The target was a DUF6966 domain-containing protein from Chryseobacterium.

Target sequence: MTIKDYCLQISKLLEKADYEKSKVFIQLGNLYVTHKEEALSIIKKMYGGMGSFNDLVLYKDGKVDIEANEKLSVLREDLYKAVLSEIIKLRC

Starting nanobody, numbered sequentially along the chain: QVQLVESGGGLVQAGGSLRLSCAASGSTSGISLMGWYRQAPGKQRELVAAILSVGYIFYADSVKGRFTLSRDNAKNTVYLQMNSLKPEDTAVYYCNVLKSGSYWGQGTQVTVSS

This is the structural model for those sequences.
């Protein structure tokens, strides 16, 4: 899967749970196609600090949505690995 | 084609403040990102702060809590308020605008003396 594909799948998971962050991932996926280096830098920065993408927990009807968070955990880890791989390729 | 006008740099003592501005003019529809990078002598250029067109703002960890990015959509202008400045903030600061292409300002020197 491409970085755009990961962003789109994450945006779909977020669509009802965190609509504002869903829009961010749509835009980052599109930005990756046209401005790869800038998009990679931004996506990587989202994984750091308090309140970061790493800290995001999804709720449904006021309760933790276990299934959605399991999917998000996999996508979040795979996106991070893909971002690091692409950054290494740009340095070479 | 987008033209960028940067202003606000200069020399300041540690603990002081500066406000950078970057005004975009020309064909400004479709801007996806506006922000600031900086480059210190002997270092790679680094992203300082940026705002996506959807309104999301992000900062480098080294400036969080000290720098504030804001945007005036009517003027297509971003401002970088830099507070509690440190000598390690010394760099040339570049405005960056992303559209179909990537546009860069001329750079403005920020020098923080101890």
């Amino acid at each position: 899967m491409t970085i755009k594909d990961y962003c789109l799948q994450i945006s779909k998971l977020l669509e009802k749970a965190d609509y504002e962050k869903s829009k961010v991932f749509i835009q980052l996926g599109n930005l990756y196609v046209t401005h790869k280096e800038e998009a990679l830098s931004i996506i990587k920065k989202m994984y750091g600090g308090m309140g970061s993408f790493n800290d995001l927990v999804l709720y449904k009807d006021g309760k933790v949505d276990i299934e959605a968070n399991e999917k998000l955990s996999v996508l979040r880890e795979d996106l991070y690995k893909a971002v690091l791989s692409e950054i290494i390729k740009l340095r070479c | 084609q987008v033209q960028l006008v940067e202003s606000g740099g200069g020399l300041v003592q540690a603990g002081g403040s500066l406000r950078l501005s970057c005004a975009a003019s020309g064909s400004t529809s479709g801007i996806s990102l506006m922000g600031w990078y900086r480059q210190a002598p002997g270092k790679q250029r680094e992203l300082v702060a940026a705002i996506l067109s959807v309104g999301y703002i992000f900062y480098a960890d080294s400036v969080k809590g000290r720098f504030t990015l804001s945007r005036d959509n009517a003027k297509n202008t971003v401002y970088l308020q830099m507070n509690s400045l440190k000598p390690e903030d010394t760099a040339v600061y570049y405005c960056n605008v992303l559209k179909s292409g990537s546009y860069w300002g001329q750079g403005t020197q920020v020098t923080v003396s101890s």

Nothing here was measured in an experiment: all structures and binding effects are computational predictions.

## Design 1: F58M

With F58M in the binder, predicted binding held steady. Phe58, in CDR2, had rested against the target's Ile42. Methionine kept that contact and also reached the target's Lys45, suggesting that a flexible hydrophobic chain could stand in for the ring. The starting nanobody remained the reference, the best design so far.

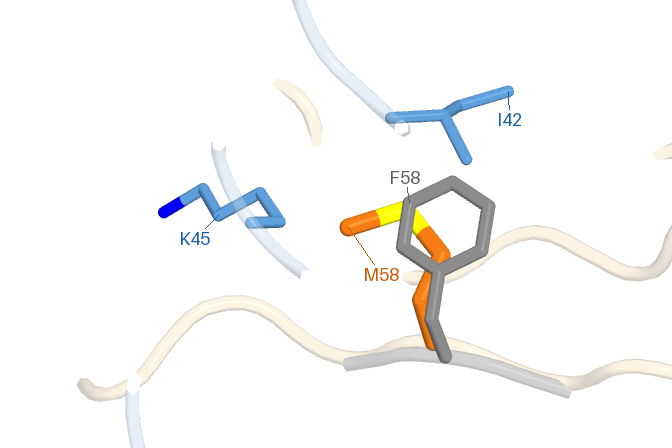
F58M beside the target's Ile42 and Lys45, with the old side chain in gray, the new in orange and target residues in blue. In every panel, a dashed line is a polar contact in that particular model; some don't hold up in repeat predictions, and the text doesn't count them.

## Design 2: L52S and V54H

Benchmarked against the reference, the L52S and V54H variant ranked far lower for predicted binding. In CDR2, Leu52 had leaned on the target's Leu28, while Val54 lay against its Val24 and Gln27 and hydrogen-bonded to Gln27 through the backbone. The variant could not be placed reliably. Making this greasy patch more polar may have been the cause, though either substitution could have been responsible.

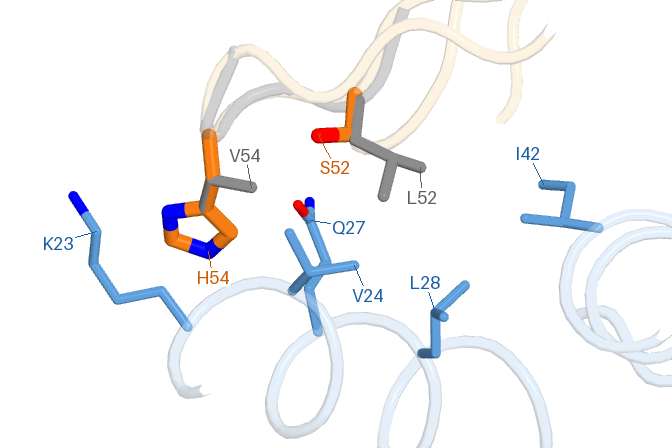
V54H and L52S, overlaid on the reference pose, near the target's Val24, Gln27 and Leu28.

## Design 3: V54W and L98Y

The V54W and L98Y variant's predicted grip on the target was far looser than the reference's. Large aromatic rings replaced Val54, beside the target's Val24 and Gln27, and Leu98, which lay in CDR3 against the target's His35 and Glu38. Crowding at either site was plausible, but no dependable model of the complex emerged to show it.

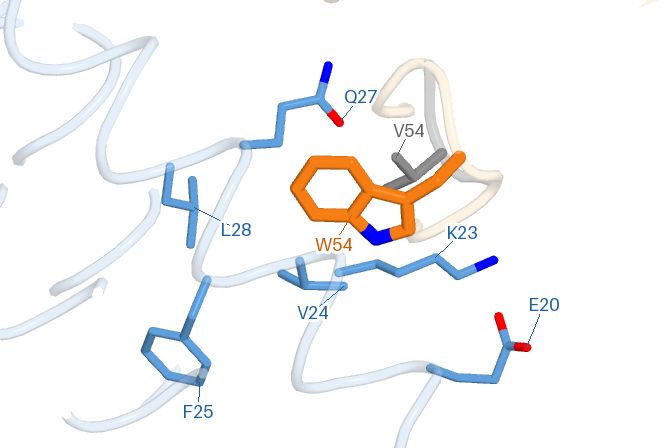
V54W, overlaid on the reference pose, near the target's Lys23, Val24 and Gln27.

## Design 4: L52F and L98K

Predicted binding worsened sharply with L52F and L98K. Phenylalanine brought a bulkier, stiffer side chain to the spot facing the target's Leu28, and lysine brought a positive charge near its Glu38. The binder's placement became uncertain, leaving the two effects entangled. The reference stayed as it was.

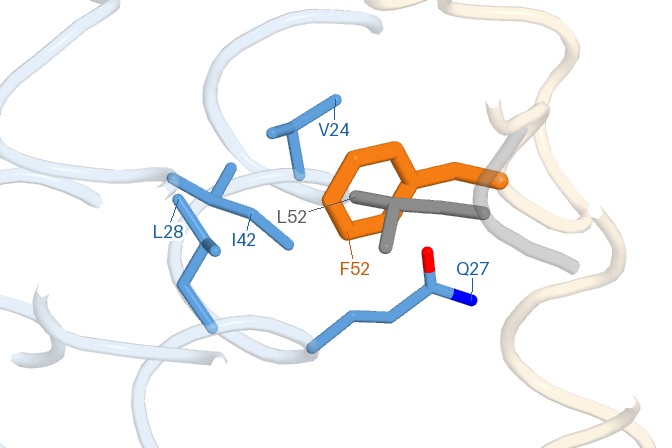
L52F near the target's Val24, Leu28 and Ile42.

## Design 5: L98K and S102Q

Against the reference, the L98K and S102Q variant ranked far higher for predicted binding. Like the leucine before it, Lys98 lay along the target's His35 and Glu38, but it added a salt bridge to Glu38. Lysine suits such a spot, with a hydrocarbon stem for packing and a charged tip for the acid. Position 102, also in CDR3, stayed peripheral: serine had grazed His35 and Glu38, and glutamine grazed only His35.

Elsewhere in the binder, framework residue Tyr37 gained packing and a hydrogen bond with Glu38, and a backbone hydrogen bond to the target's Gln27 was lost at Ser32 and gained at Ser53. The salt bridge was a likely contributor, although the substitutions were not tested separately. Lysine's presence here also cast suspicion on L52F in design 4. Both substitutions were carried into the new reference.

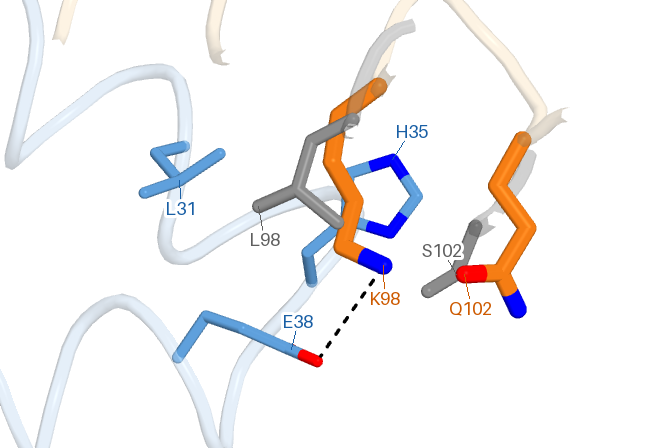
L98K and S102Q with the target's Leu31, His35 and Glu38.

## Design 6: V54Y and Y56V

The V54Y and Y56V variant was predicted to hold the target far more loosely than the reference did. Val54 had nestled against the target's Lys23, Val24 and Gln27, while Tyr56, also in CDR2, covered its hydrophobic Val24, Ile42 and Met46. Swapping them preserved the loop's composition but gave no trustworthy pose, hinting that it mattered where the bulk sat.

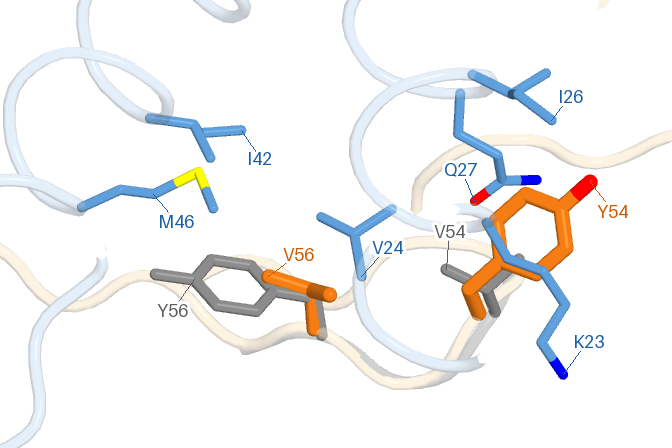
V54Y and Y56V, overlaid on the reference pose, near the target's Lys23, Val24, Gln27, Ile42 and Met46.

## Design 7: V54G and K98E

With V54G and K98E, predicted binding fell steeply. Glycine removed the side chain that had met the target's Lys23, Val24 and Gln27, and glutamate put a negative charge where Lys98 had paired with the target's Glu38. Lost packing, repulsion or both could explain why no convincing complex was found.

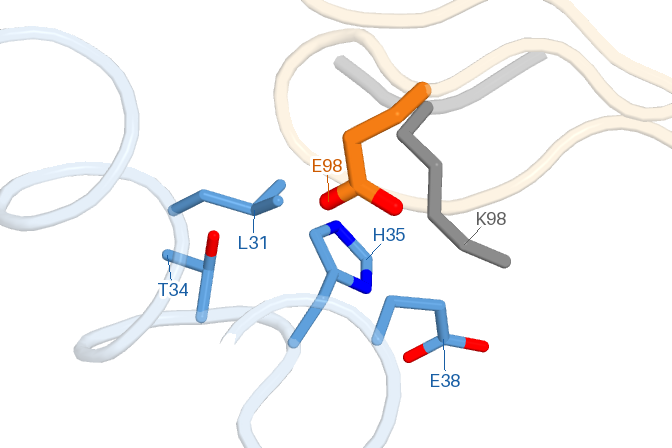
K98E, overlaid on the reference pose, near the target's His35 and Glu38.

## Design 8: Y59F and K98R

Compared with the reference, the Y59F and K98R variant ranked far lower for predicted binding. Both substitutions looked mild. Tyr59, in CDR2, had only brushed the target's Lys45, and arginine kept the positive charge facing its Glu38. Yet the binding position was unresolved. Arginine's broader tip may have fitted poorly, but the contacts did not settle the cause.

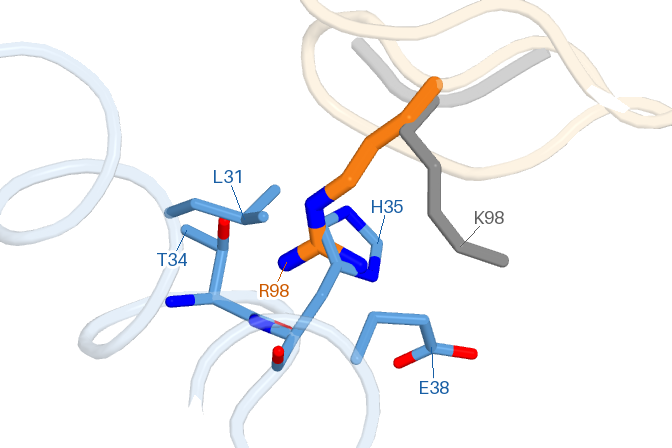
K98R, overlaid on the reference pose, near the target's Thr34, His35 and Glu38.

## Design 9: K98G

The K98G variant's computed grip was far looser than the reference's. Glycine could supply neither the packing against the target's His35 and Glu38 nor the salt bridge, and may also have made CDR3 floppier. No reliable pose remained. As a lone substitution, it showed how much the prediction depended on this side chain.

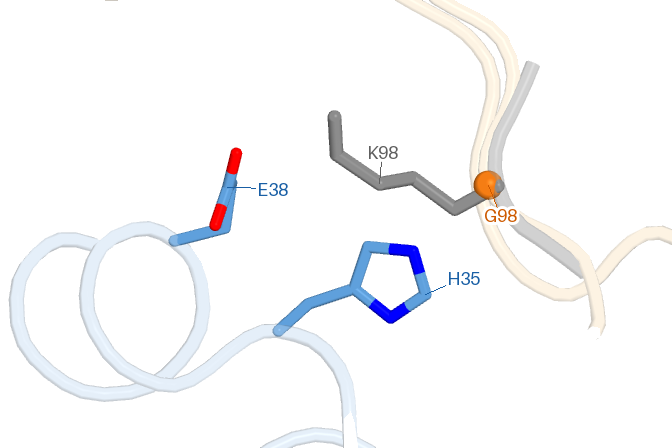
K98G beside the target's His35 and Glu38.

## Design 10: Y56L and Q102S

Predicted binding worsened greatly with Y56L and Q102S, and the complex could not be modelled with confidence. Leucine offered less surface than Tyr56 to the target's Val24, Ile42 and Met46, while serine restored the starting residue at the fringe near its His35. Tyr56's broader role made it the likelier source of the loss.

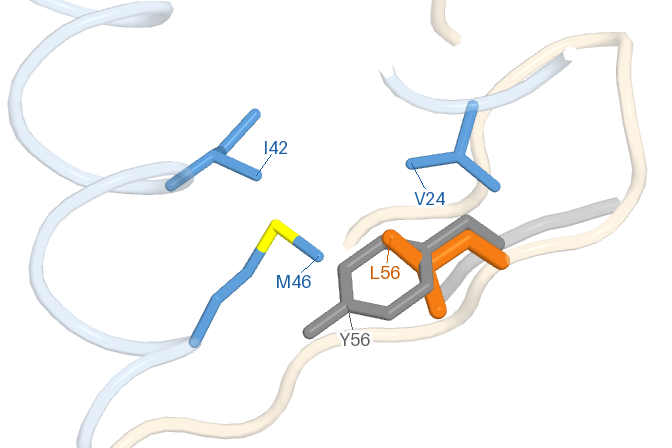
Y56L near the target's Val24, Ile42 and Met46.

## Design 11: F58Y and Y59D

Set against the reference, the F58Y and Y59D variant ranked higher for predicted binding. Phe58 had contacted the target's Ser41, Ile42 and Lys45, and tyrosine retained Ile42 and Lys45. Where Tyr59 had only skimmed Lys45, Asp59 formed a salt bridge and a backbone hydrogen bond with it. An acid is a natural partner for that lysine, though the gain belonged to the pair of substitutions. Both entered the reference.

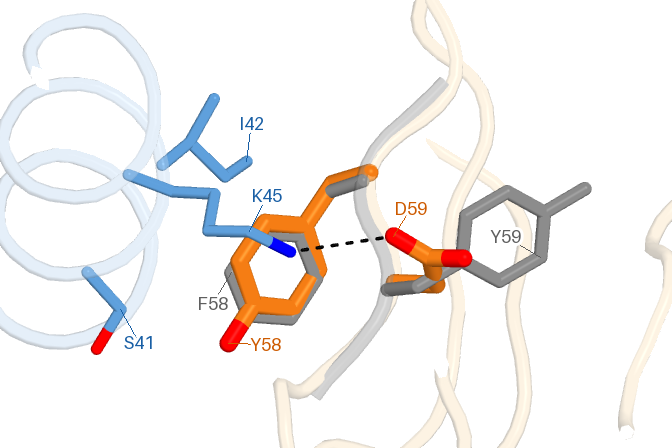
F58Y and Y59D with the target's Ser41, Ile42 and Lys45.

## Design 12: S53R

The S53R variant's predicted hold was looser than the reference's. Ser53, in CDR2, had hydrogen-bonded to the target's Gln27 through both backbone and side chain. Arginine kept only the backbone bond, so it may have introduced bulk and charge with nothing in return. Serine stayed.

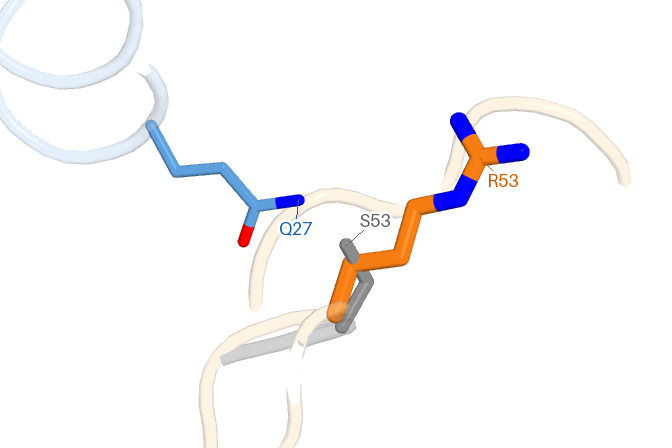
S53R beside the target's Gln27.

## Design 13: K98E

With K98E alone, predicted binding dropped drastically. An acid now stood where Lys98 had lain against the target's His35 and formed a salt bridge with its Glu38, and no credible pose was found. Repulsion between the glutamates was the natural reading. Charge reversal was thus damaging even without the V54G of design 7.

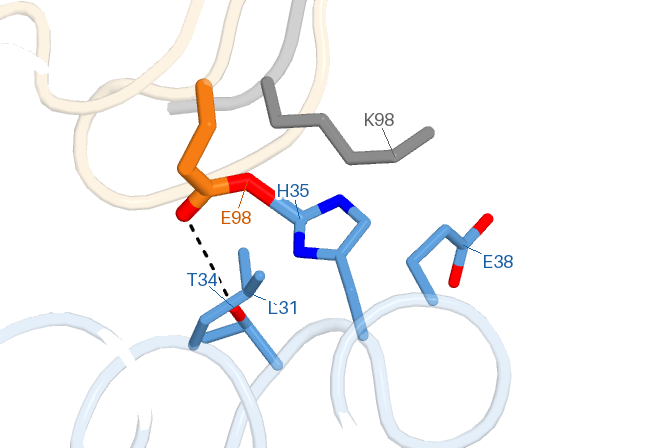
K98E near the target's Leu31, Thr34, His35 and Glu38.

## Design 14: Y56L

Benchmarked against the reference, the Y56L variant ranked far lower for predicted binding. Leucine still touched the target's Val24 and picked up its Met50, but lost Ile42 and Met46. Hydrophobicity alone was apparently insufficient, and the patch seemed to need the reach of tyrosine's flat ring. That also fitted the losses in designs 6 and 10.

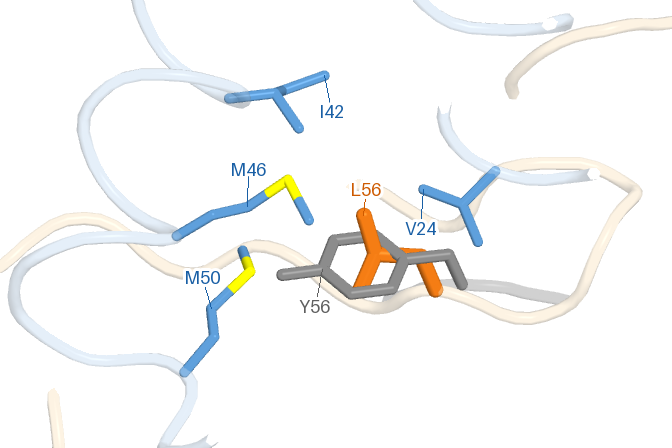
Y56L with the target's Val24, Ile42, Met46 and Met50.

## Design 15: S53Q and D59Y

The S53Q and D59Y variant's predicted grip was about as tight as the reference's. Gln53 preserved serine's backbone and side-chain hydrogen bonding to the target's Gln27. Tyr59 gave up aspartate's bonds to the target's Lys45, while the binder's Leu33, in CDR1, settled against the target's Leu31, Glu38 and Ile42. Gains may have offset losses, or the Asp59 salt bridge may have mattered only modestly. Neither substitution was kept.

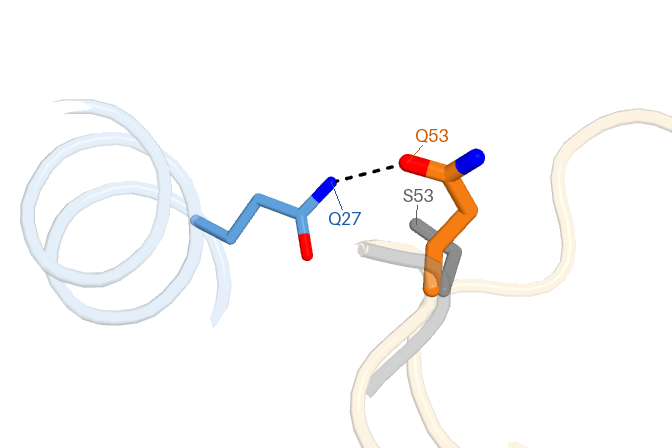
S53Q beside the target's Gln27.

## Design 16: L52S and S100H

Predicted binding worsened markedly with L52S and S100H. Serine stripped away Leu52's hydrophobic contact with the target's Leu28, and histidine enlarged a CDR3 residue that had only grazed its Thr34 and His35. The model gave no firm placement. L52S was shared with design 2, making it the stronger suspect, though it was never tested alone.

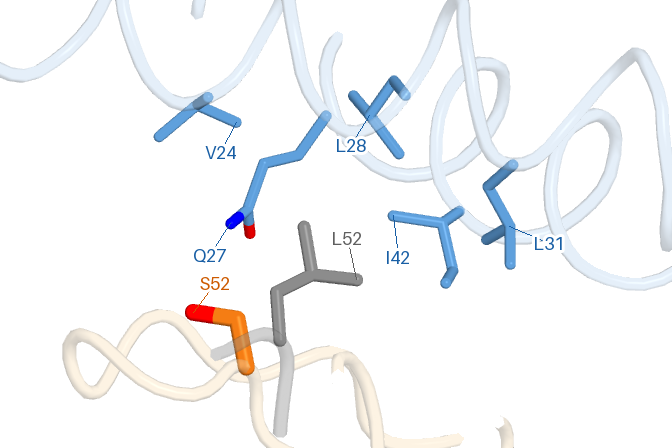
L52S, overlaid on the reference pose, near the target's Leu28, Leu31 and Ile42.

## Design 17: S32Q

Against the reference, the S32Q variant ranked higher for predicted binding. Ser32, in CDR1, had made only glancing contact with the target's Gln27 and Leu31. The longer glutamine lay against Leu31 and hydrogen-bonded to the target's Thr34, and that reach probably explained the gain.

The binder's Leu33 also met the target's Leu31, Glu38 and Ile42, as in design 15. Ser53 lost its side-chain hydrogen bond to Gln27, suggesting that this bond was dispensable and might not by itself explain design 12. S32Q was kept.

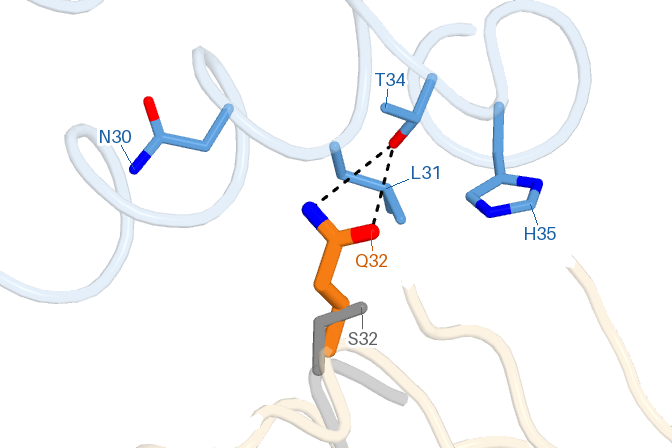
S32Q with the target's Asn30, Leu31, Thr34 and His35.

## What the predictions favored

The best design combined S32Q, F58Y, Y59D, L98K and S102Q. Its interface was modelled with confidence, and it ranked far above the starting nanobody for predicted binding.

Final sequence: QVQLVESGGGLVQAGGSLRLSCAASGSTSGIQLMGWYRQAPGKQRELVAAILSVGYIYDADSVKGRFTLSRDNAKNTVYLQMNSLKPEDTAVYYCNVKKSGQYWGQGTQVTVSS

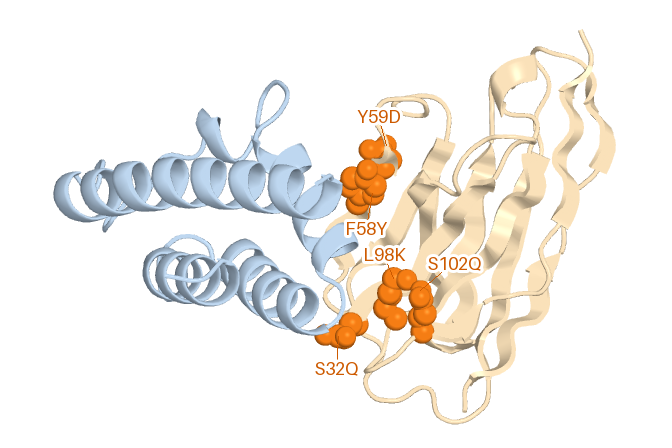
The final complex, with the target in pale blue, the binder in pale orange and the side chains changed from the start as orange spheres.

On this largely helical surface, the predictions favored a hydrophobic patch covered by well-fitted side chains. The binder's Tyr56 spanned the target's Val24, Ile42 and Met46, with Leu52 against Leu28 and Val54 against Lys23, Val24 and Gln27. Position 58, facing Ile42 and Lys45, was more forgiving: phenylalanine, methionine and tyrosine all appeared workable.

Around that patch, they favored complementary polar partners. The binder's Lys98 paired with the target's Glu38, supported by Tyr37, and its Asp59 and framework Asp61 paired with Lys45, although Asp59 seemed less essential than Lys98. Gln32 supplied a long, neutral side chain for the target's Leu31 and Thr34, with the binder's Leu33 packed alongside. Backbone hydrogen bonds tied the binder's Ser53 and Val54 to Gln27, and its Lys99 and Gly101 to His35.

The clearest things to avoid, according to the predictions, were glutamate or glycine at binder position 98, leucine at 56 and arginine at 53. Every design that altered Leu52 or Val54 also fared far worse, always with a second substitution present, so the cautious choice was to leave both in place.